The target is a 4'-phosphopantetheinyl transferase domain-containing protein from Thermodesulfobacteriota, possibly one domain of a longer chain. Enzymes of this family attach a phosphopantetheine arm to carrier proteins.
Target sequence: MMADGIHPRCPILGGRDTAFCSVSHDRRYVIAVAGNEEIGVDVEMVSDRVLKARHCYMKEEEMTLTETSPLGLVQASTRVWSIKEGVAKATDRPLAESWKRVKVNDIGQNRSRLAVEGTRYVAFHDTVDDHIFTMVKRES

The site is mostly strand. One stretch, Tyr29 to Gly35, offers backbone for pairing along with small and greasy side chains. Beside it lie Phe124, Val128, Phe133 and Met135, a second greasy patch. Charge rings both: Asp26, Glu37, Asp126 and Asp129 are negative, while Arg27, Arg28, Arg111 and Lys137 are positive.

The binder is a 66-residue minibinder. Its strand 4 pairs with the target's Val30 and Ala32, and the loop around Phe19 covers the second patch.
Starting binder sequence: MRVRVETDDGEVPVVEREFGQLPDDIPPGTVVVARRDDIPIVIVPQDDYIVEVVDDEDVRVVVRPR

Computed backbone of the complex, before any changes:
Amino acid sequence: MMADGIHPRCPILGGRDTAFCSVSHDRRYVIAVAGNEEIGVDVEMVSDRVLKARHCYMKEEEMTLTETSPLGLVQASTRVWSIKEGVAKATDRPLAESWKRVKVNDIGQNRSRLAVEGTRYVAFHDTVDDHIFTMVKRES
Amino acid sequence: MRVRVETDDGEVPVVEREFGQLPDDIPPGTVVVARRDDIPIVIVPQDDYIVEVVDDEDVRVVVRPR
Repeated sequence: MMADGIHPRCPILGGRDTAFCSVSHDRRYVIAVAGNEEIGVDVEMVSDRVLKARHCYMKEEEMTLTETSPLGLVQASTRVWSIKEGVAKATDRPLAESWKRVKVNDIGQNRSRLAVEGTRYVAFHDTVDDHIFTMVKRES
Repeated sequence: MRVRVETDDGEVPVVEREFGQLPDDIPPGTVVVARRDDIPIVIVPQDDYIVEVVDDEDVRVVVRPR
């Protein structure tokens, strides 16, 4: 539903006191978030390209999760990739560190659970026209 | 620190949704604000717009029509 009478022309996320923000974009979308805790966002087109290098960014347990997921291998693998991108952004660290530091424990359509060096995080997902949006943050 | 979505051509349609319940597509020229756990997430399609991310003191996302 469109909101009538939205003026100014742009939404504003966060304010002067907001300590964190994250932006991700691809050919079709920009996704952005701001908040008072470490937050990361990511947008990914669902593609079997994520399968080619799974052994680089996935642990064995994560490979099993994706292979047994009712979402299917490509959809689940895209979520694992997107979560690791989101954590890299949330923690402002190189992506390759995310591959090592992150363990995805559960993959869901709209919610996944993971740990970053033992600390519990949650990922939220949504899907628009073959693109998956992911937001990761610490579990409250 | 802030993230702002700006346009040059006046008002754009803004749609508010719950994150996890987005429509299967987003109409061209529409900005979506999706919320989860009281955290707003902005989603901007780029099909009919050129998006520029300007990192100044705040992160600004400038949306321009093609």

All structures and binding effects here are computed, not measured, and may be mistaken. Each trial is compared with the reference, the best design so far, which is at first the starting design.

Trial 1. Strand 3 of the binder carries Val33, and strand 4 carries Val42 and Pro45. What follows from isoleucine in place of Val33, tryptophan in place of Val42 and lysine in place of Pro45?

Prediction: the three swaps together are tolerated, with no real change, so the reference stays. Val42 touches the target's Pro11 and Leu13; Trp42 adds Ile12 and keeps the backbone pairing with Ala32. Lys45 gains a salt bridge with the target's Asp129, but Ile33 loses Pro11. Perhaps these gains and losses offset each other.

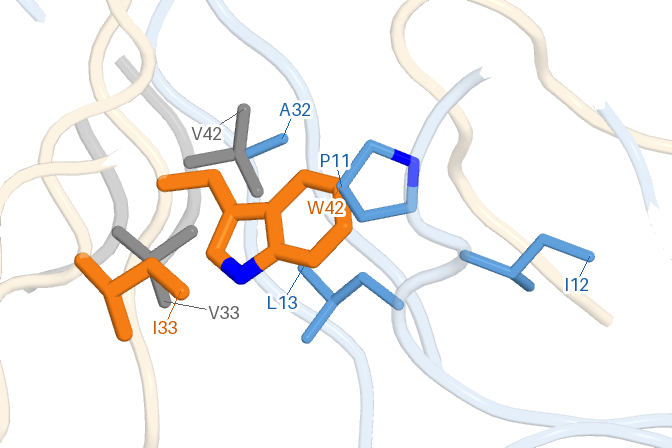
Old side chains are gray, new ones orange and target residues blue: tryptophan in place of Val42 and isoleucine in place of Val33, with the target's Pro11, Ile12, Leu13 and Ala32. These views use one predicted model apiece and draw its polar contacts as dashes; the text goes by what most predictions agree on, which may be fewer bonds.

Trial 2. Strand 4 has prolines at both ends. What do valine in place of Pro40 and arginine in place of Pro45 do?

Prediction: the pair is predicted to boost binding, and this design becomes the reference. Val40 still touches the target's Leu13, as Pro40 does. Arg45 keeps Tyr29 and reaches Arg28, whose like charge should not help. The contacts do not explain the gain, and the two swaps are not separated.

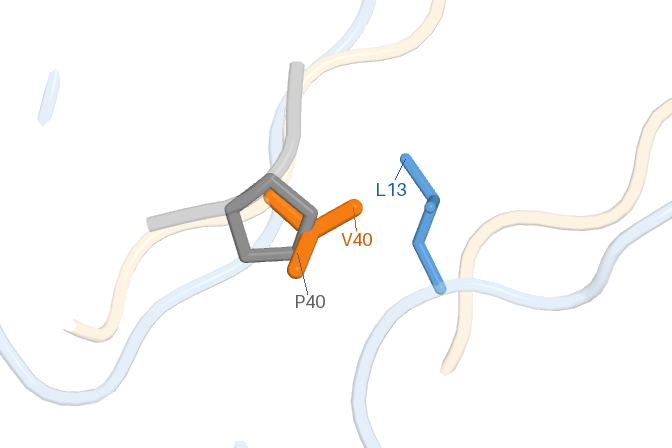
Valine in place of Pro40, near the target's Leu13.

Trial 3. Glu6 on strand 1 only grazes the target's Cys10, and Glu16 on strand 2 lies against Met1 and Met2. How do aspartate in place of Glu6 and phenylalanine in place of Glu16 fare?

Prediction: binding is computed to be about the same, and the reference stays. Phe16 keeps its backbone hydrogen bond to the target's Asp4 and spreads onto Ala3, His7 and Leu13; Asp6 touches Cys10 more firmly. Extra contact here buys no predicted gain.

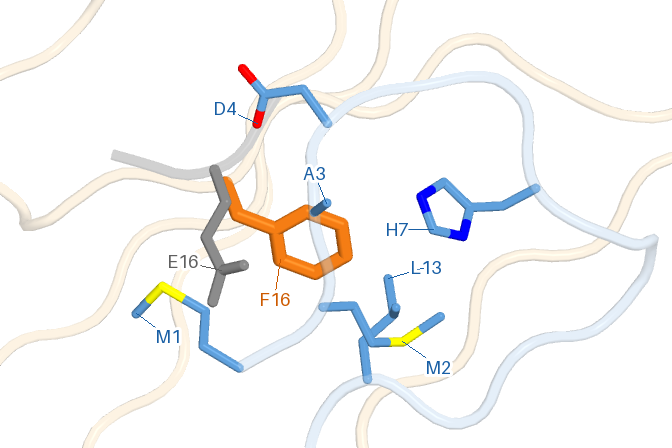
Phenylalanine in place of Glu16, with the target's Met1, Met2, Ala3, Asp4, His7 and Leu13.

Trial 4. What if glutamine takes the place of Gly20 in the loop, arginine that of Ile41 in mid-strand 4, and leucine that of Arg45?

Prediction: the combination is computed to be highly unfavorable, and the reference stays. Ile41 sits among the target's Ile31, Val33 and Met135, and Gly20 makes a backbone hydrogen bond to Asp126. The model cannot place any of the three new residues reliably. A charge at greasy position 41 is a likely contributor, though no swap is isolated.

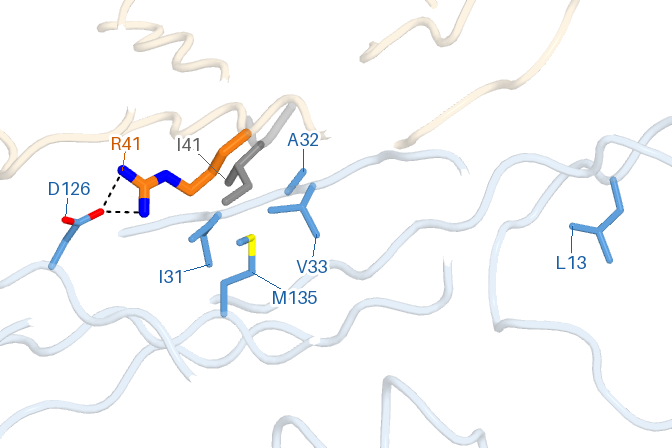
Arginine in place of Ile41, with the target's Leu13, Ile31, Ala32, Val33, Asp126 and Met135.

Trial 5. Can phenylalanine stand in place of both Val5, on strand 1, and Arg36, on strand 3?

Prediction: yes, the double swap is tolerated, without improving on the reference, which stays. Val5 pairs through its backbone with the target's Pro11; Phe5 gives that up and touches Cys10 and Ala32. Phe36 keeps the contacts of Arg36 with Phe124 and Met135, as an aromatic side chain plausibly can.

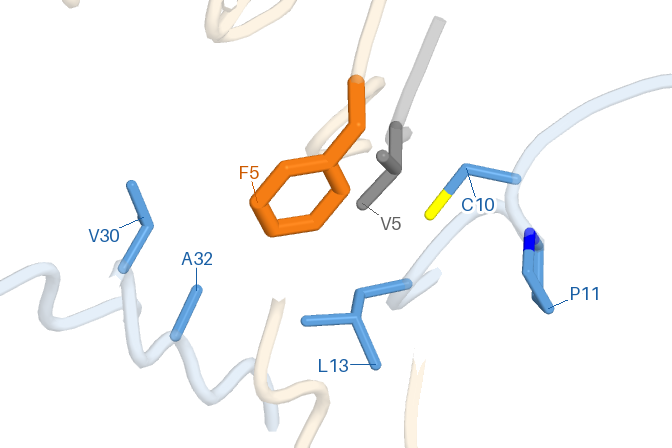
Phenylalanine in place of Val5, with the target's Cys10, Pro11, Leu13, Val30 and Ala32.

Trial 6. Consider leucine in place of Glu11 in a loop, aspartate in place of Glu16 on strand 2, and leucine in place of Gln46 in the loop after strand 4. Is the set better or worse?

Prediction: predicted affinity is lower, and the reference stays. Leu11 loses the target's Ile6 and His7, and the shorter Asp16 loses Met1, Met2 and the backbone bond to Asp4. Leu46 keeps its backbone pairing with Arg28, but a greasy side chain cannot replace Gln46's hydrogen bond to the backbone of Asp26. Any of these losses could matter.

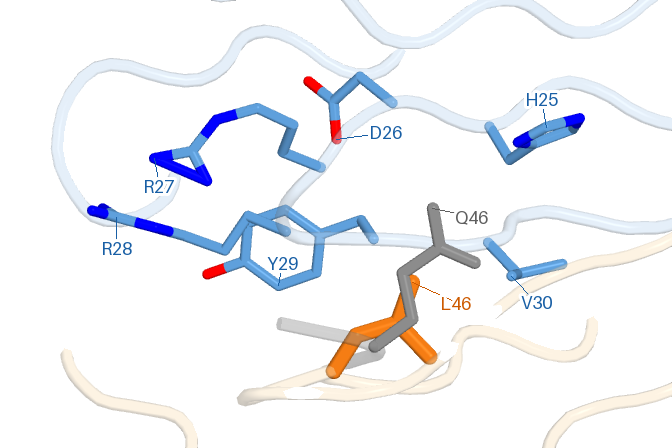
Leucine in place of Gln46, with the target's His25, Asp26, Arg27, Arg28, Tyr29 and Val30.

Trial 7. What happens with tryptophan in place of Arg2 on strand 1 and of Leu22 in the loop by the second patch?

Prediction: no clear change is predicted, and the reference stays. The binder shifts on the target. Trp22 holds Asp126 and Phe133 but loses Val128 and the backbone hydrogen bond to Asp126; Trp2 trades Ile12 and Gly15 for Pro11. Elsewhere, backbone pairings are both won and lost, which may be why the result is level.

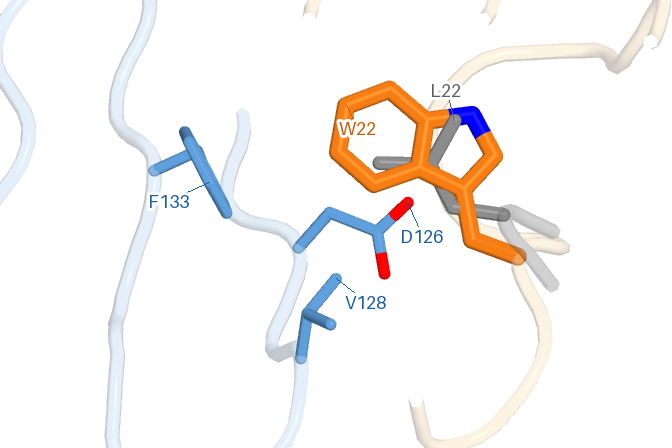
Tryptophan in place of Leu22, with the target's Asp126, Val128 and Phe133.

Trial 8. Arg35 on strand 3 has no steady target contact, while Val40 touches Leu13. Do lysine in place of Arg35 and alanine in place of Val40 matter?

Prediction: the swaps are tolerated, and the reference stays. Lys35 keeps the positive charge and still meets nothing. The smaller Ala40 only brushes the target's Leu13, Val33 and Ala34, so that contact seems to carry little weight.

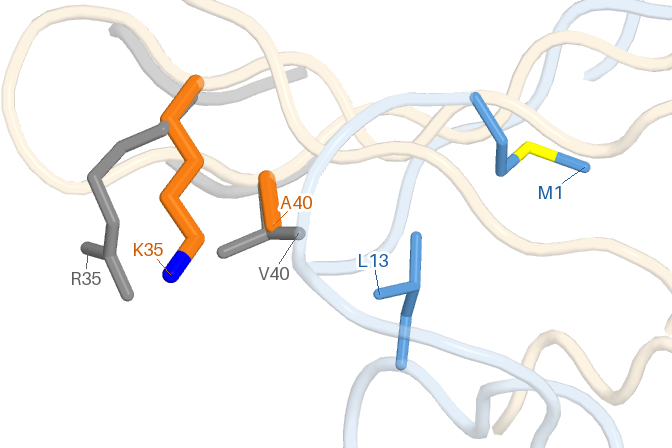
Alanine in place of Val40 and lysine in place of Arg35, with the target's Met1 and Leu13.

Trial 9. Now alanine goes in place of Arg2 and of Val42, and glutamate in place of Arg17 on strand 2. Which way does binding move?

Prediction: the trio is predicted to diminish binding, and the reference stays. Arg17 forms a salt bridge with the target's Asp4; Glu17, with the opposite charge, cannot. Ala2 loses Ile12, while Ala42 keeps both Leu13 and the backbone pairing with Ala32. The lost salt bridge is a plausible cause, not a proven one.

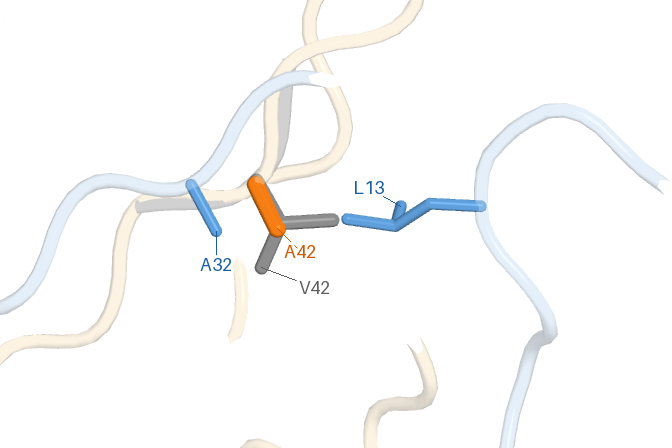
Alanine in place of Val42, with the target's Leu13 and Ala32.

Trial 10. What do phenylalanine in place of Ile39 on strand 4, arginine in place of Gln46 and leucine in place of Asp55 on strand 5 bring?

Prediction: together they are predicted to be advantageous, and this design becomes the reference. The binder shifts. Ile39 touches the target's Ile39, Met135 and Lys137; the larger Phe39 adds Val33, Gly35 and Glu37. Arg46 keeps the side-chain bond to the backbone of Asp26, and Leu55 newly meets Cys21. Wider greasy contact may help, but credit cannot be divided.

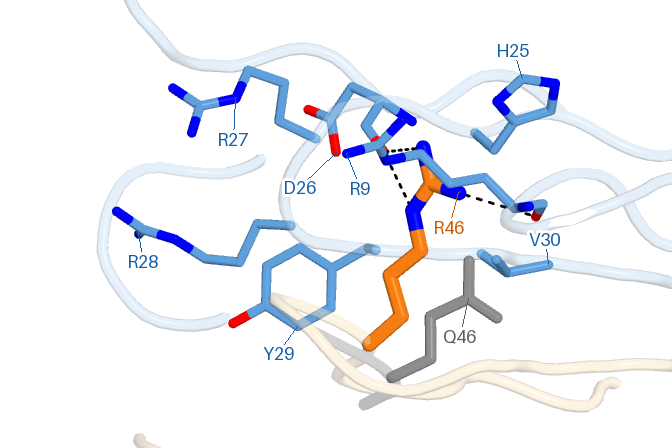
Arginine in place of Gln46, the old binder laid onto the new pose, with the target's Arg9, His25, Asp26, Arg27, Arg28, Tyr29 and Val30.

Trial 11. Three swaps keep or add greasy character: valine in place of Arg36, leucine in place of Ile41 and methionine in place of Val44. Do they hold?

Prediction: they are predicted to be severely damaging, and the reference stays. Yet Leu41 touches the same target residues as Ile41, Met44 keeps the backbone pairing with Val30, and Val36 even adds Met135 to Phe124. These contacts do not account for so large a drop.

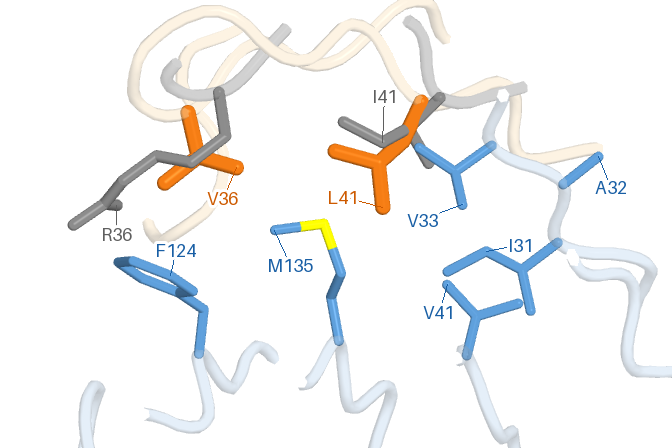
Leucine in place of Ile41 and valine in place of Arg36, with the target's Ile31, Ala32, Val33, Val41, Phe124 and Met135.

Trial 12. Phe19 lies in the loop over the target's Phe124, His125, Asp126, Phe133 and Met135. Does tryptophan in its place, with alanine in place of Val53 on strand 5, bind better?

Prediction: predicted affinity is lower, and the reference stays. Trp19 retains every one of those contacts and adds Ile31, but the binder's Phe39 loses Met135. The bulkier ring may crowd its neighbor, though Ala53 could also play a part.

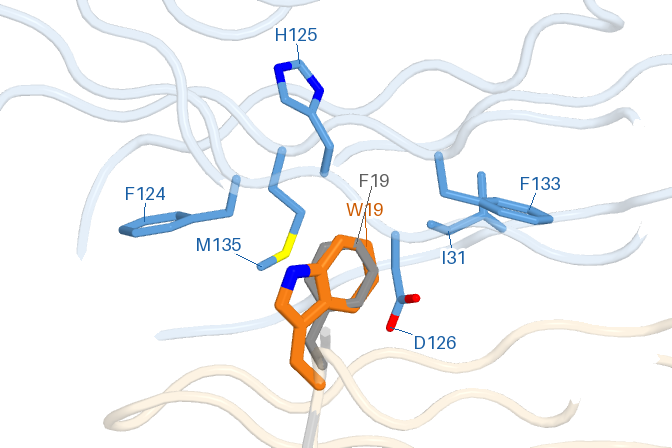
Tryptophan in place of Phe19, with the target's Ile31, Phe124, His125, Asp126, Phe133 and Met135.

Trial 13. What is the effect of proline in place of Glu52 on strand 5 and glycine in place of Arg64 on strand 6?

Prediction: the pair is computed to be strongly unfavorable, and the reference stays. Glu52 touches only the target's Met2, which Pro52 loses; position 64 has no steady contact before or after. So small a loss hardly explains the result. Proline and glycine both tend to disturb strands, so damage to the binder's own fold is a possible reason.

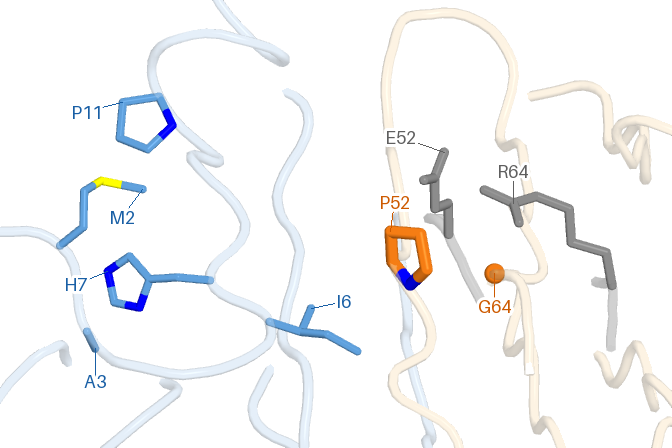
Proline in place of Glu52 and glycine in place of Arg64, with the target's Met2, Ala3, Ile6, His7 and Pro11.

Trial 14. How does the design respond to alanine in place of Val44 on strand 4 and isoleucine in place of Val61 on strand 6?

Prediction: binding is predicted to improve, and this design becomes the reference. Ala44 keeps the backbone pairing with the target's Val30. Val61 has no steady contact, whereas the larger Ile61 reaches Ala32 and Ala34. That added greasy contact may contribute, but the swaps come as a pair.

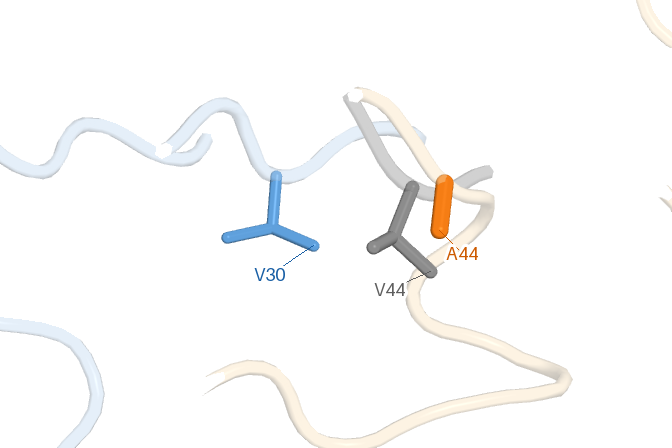
Alanine in place of Val44, near the target's Val30.

Trial 15. Arg36 sits near the target's Arg111, a like charge. What if tyrosine replaces it, with isoleucine in place of Arg46 and threonine in place of Glu52?

Prediction: the set is predicted to be severely damaging, and the reference stays. Tyr36 touches Phe124 and Met135, leaving the like charge behind. Ile46 keeps its backbone pairing with Arg28 but loses the hydrogen bonds to His25 and to the backbone of Asp26, which a greasy side chain cannot make. That loss may weigh heavily, but it is not isolated.

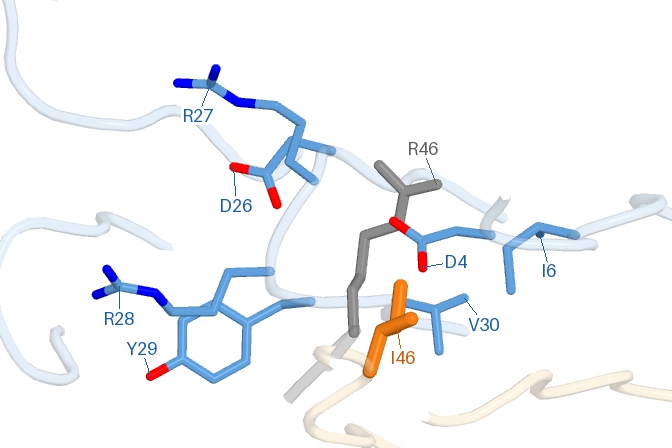
Isoleucine in place of Arg46, with the target's Asp4, Ile6, Asp26, Arg27, Arg28, Tyr29 and Val30.

Trial 16. Tyrosine again takes the place of Arg36, now with tryptophan in place of Val40. Is this pair accepted?

Prediction: no, predicted affinity is far lower, and the reference stays. Trp40 keeps the backbone pairing with the target's Ala34, and Tyr36 again gains Met135. Around them, Phe39 loses Met135 and Arg46 loses His25. The bulk of Trp40 may disturb its surroundings, but Tyr36 is equally open to blame.

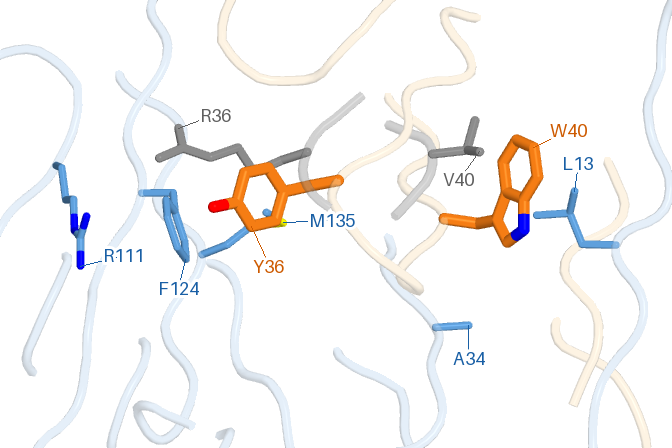
Tyrosine in place of Arg36 and tryptophan in place of Val40, with the target's Leu13, Ala34, Arg111, Phe124 and Met135.

Trial 17. Asp24, in the loop, pairs through its backbone with the target's Asp129. What does phenylalanine do there, and in place of Glu52?

Prediction: the swaps are tolerated, with binding about level, and the reference stays. Phe24 keeps the pairing, which belongs to the backbone. Phe52 loses Met2, apparently at little cost.

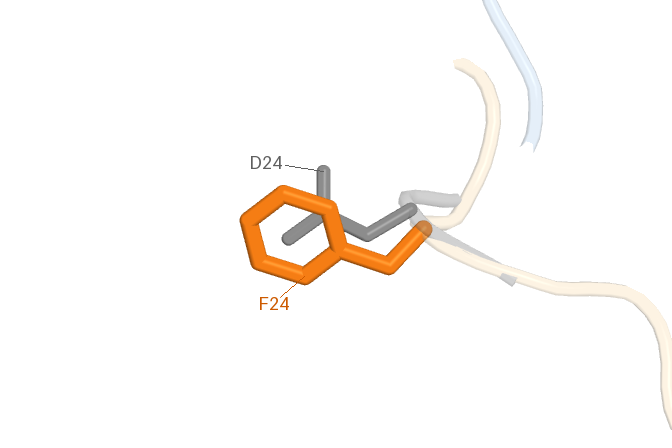
Phenylalanine in place of Asp24, with no target residue close enough to be drawn.

Trial 18. Ile26, in the loop before strand 3, touches the target's Tyr29 and Val128. Can valine replace it, with lysine in place of Glu52?

Prediction: binding is computed to be essentially unchanged, and the reference stays. The smaller Val26 keeps Tyr29 and loses Val128, while Lys52 loses Met2. Neither contact appears critical.

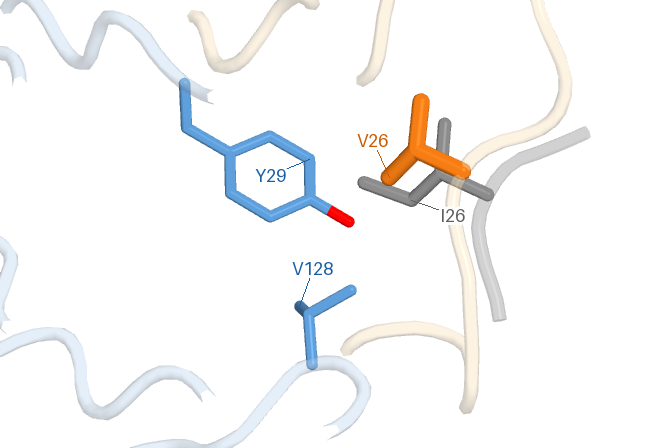
Valine in place of Ile26, with the target's Tyr29 and Val128.

Trial 19. What follows from isoleucine in place of Phe19 and methionine in place of Leu22?

Prediction: the pair is predicted to diminish binding, and the reference stays. Ile19 keeps Phe124 and Met135 but loses His125, Asp126 and Phe133, as a smaller, non-aromatic side chain might. Met22 holds Asp126 and Val128 yet gives up its backbone hydrogen bond to Asp126. Either change could contribute.

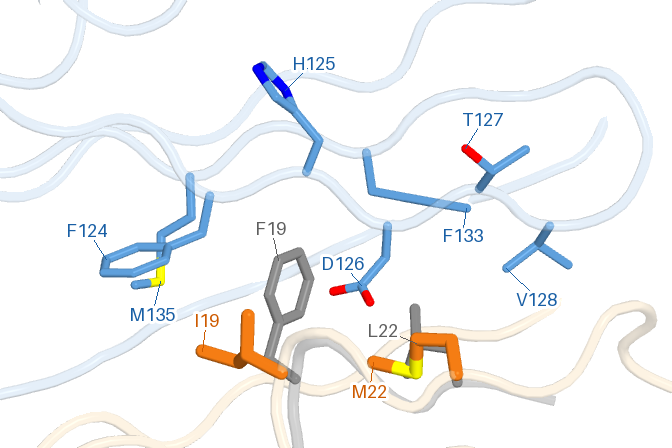
Isoleucine in place of Phe19 and methionine in place of Leu22, with the target's Phe124, His125, Asp126, Thr127, Val128, Phe133 and Met135.

The best design overall is the one from trial 14, with predicted binding far better than the start. It carries Phe39, Val40, Ala44, Arg45, Arg46, Leu55 and Ile61.
Best binder sequence: MRVRVETDDGEVPVVEREFGQLPDDIPPGTVVVARRDDFVIVIARRDDYIVEVVLDEDVRIVVRPR

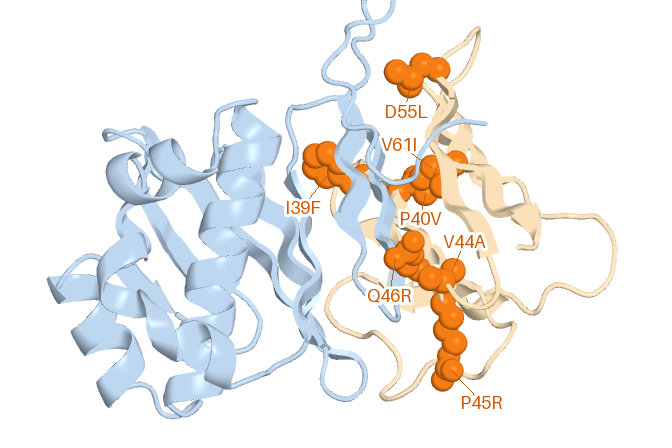
The whole final complex, target pale blue and binder pale orange, with the side chains that differ from the start as orange spheres.

What does this target want from a binder? The predictions favor a strand that pairs with the target's Val30, Ala32 and Ala34 and has greasy side chains at 39 and 41. Phenylalanine at 39 belongs to a winning set. Isoleucine at 41 is the safe choice, since the sets containing arginine or leucine there both fall far. At 44, alanine appears in a gain and methionine in a large loss, which hints at a small side chain.

The second patch favors phenylalanine at 19, as the sets with tryptophan or isoleucine both do worse. Near Asp26 and Arg28, position 46 seems to need a side chain that can hydrogen bond: arginine is part of a gain, and leucine and isoleucine are parts of losses.

The predictions advise against tyrosine at 36, present in two large losses, although phenylalanine was tolerated there in an earlier reference. They also advise caution with tryptophan at 40 and proline at 52. Positions 24 and 26 look forgiving. Most swaps were tried in company, so these remain leads rather than rules.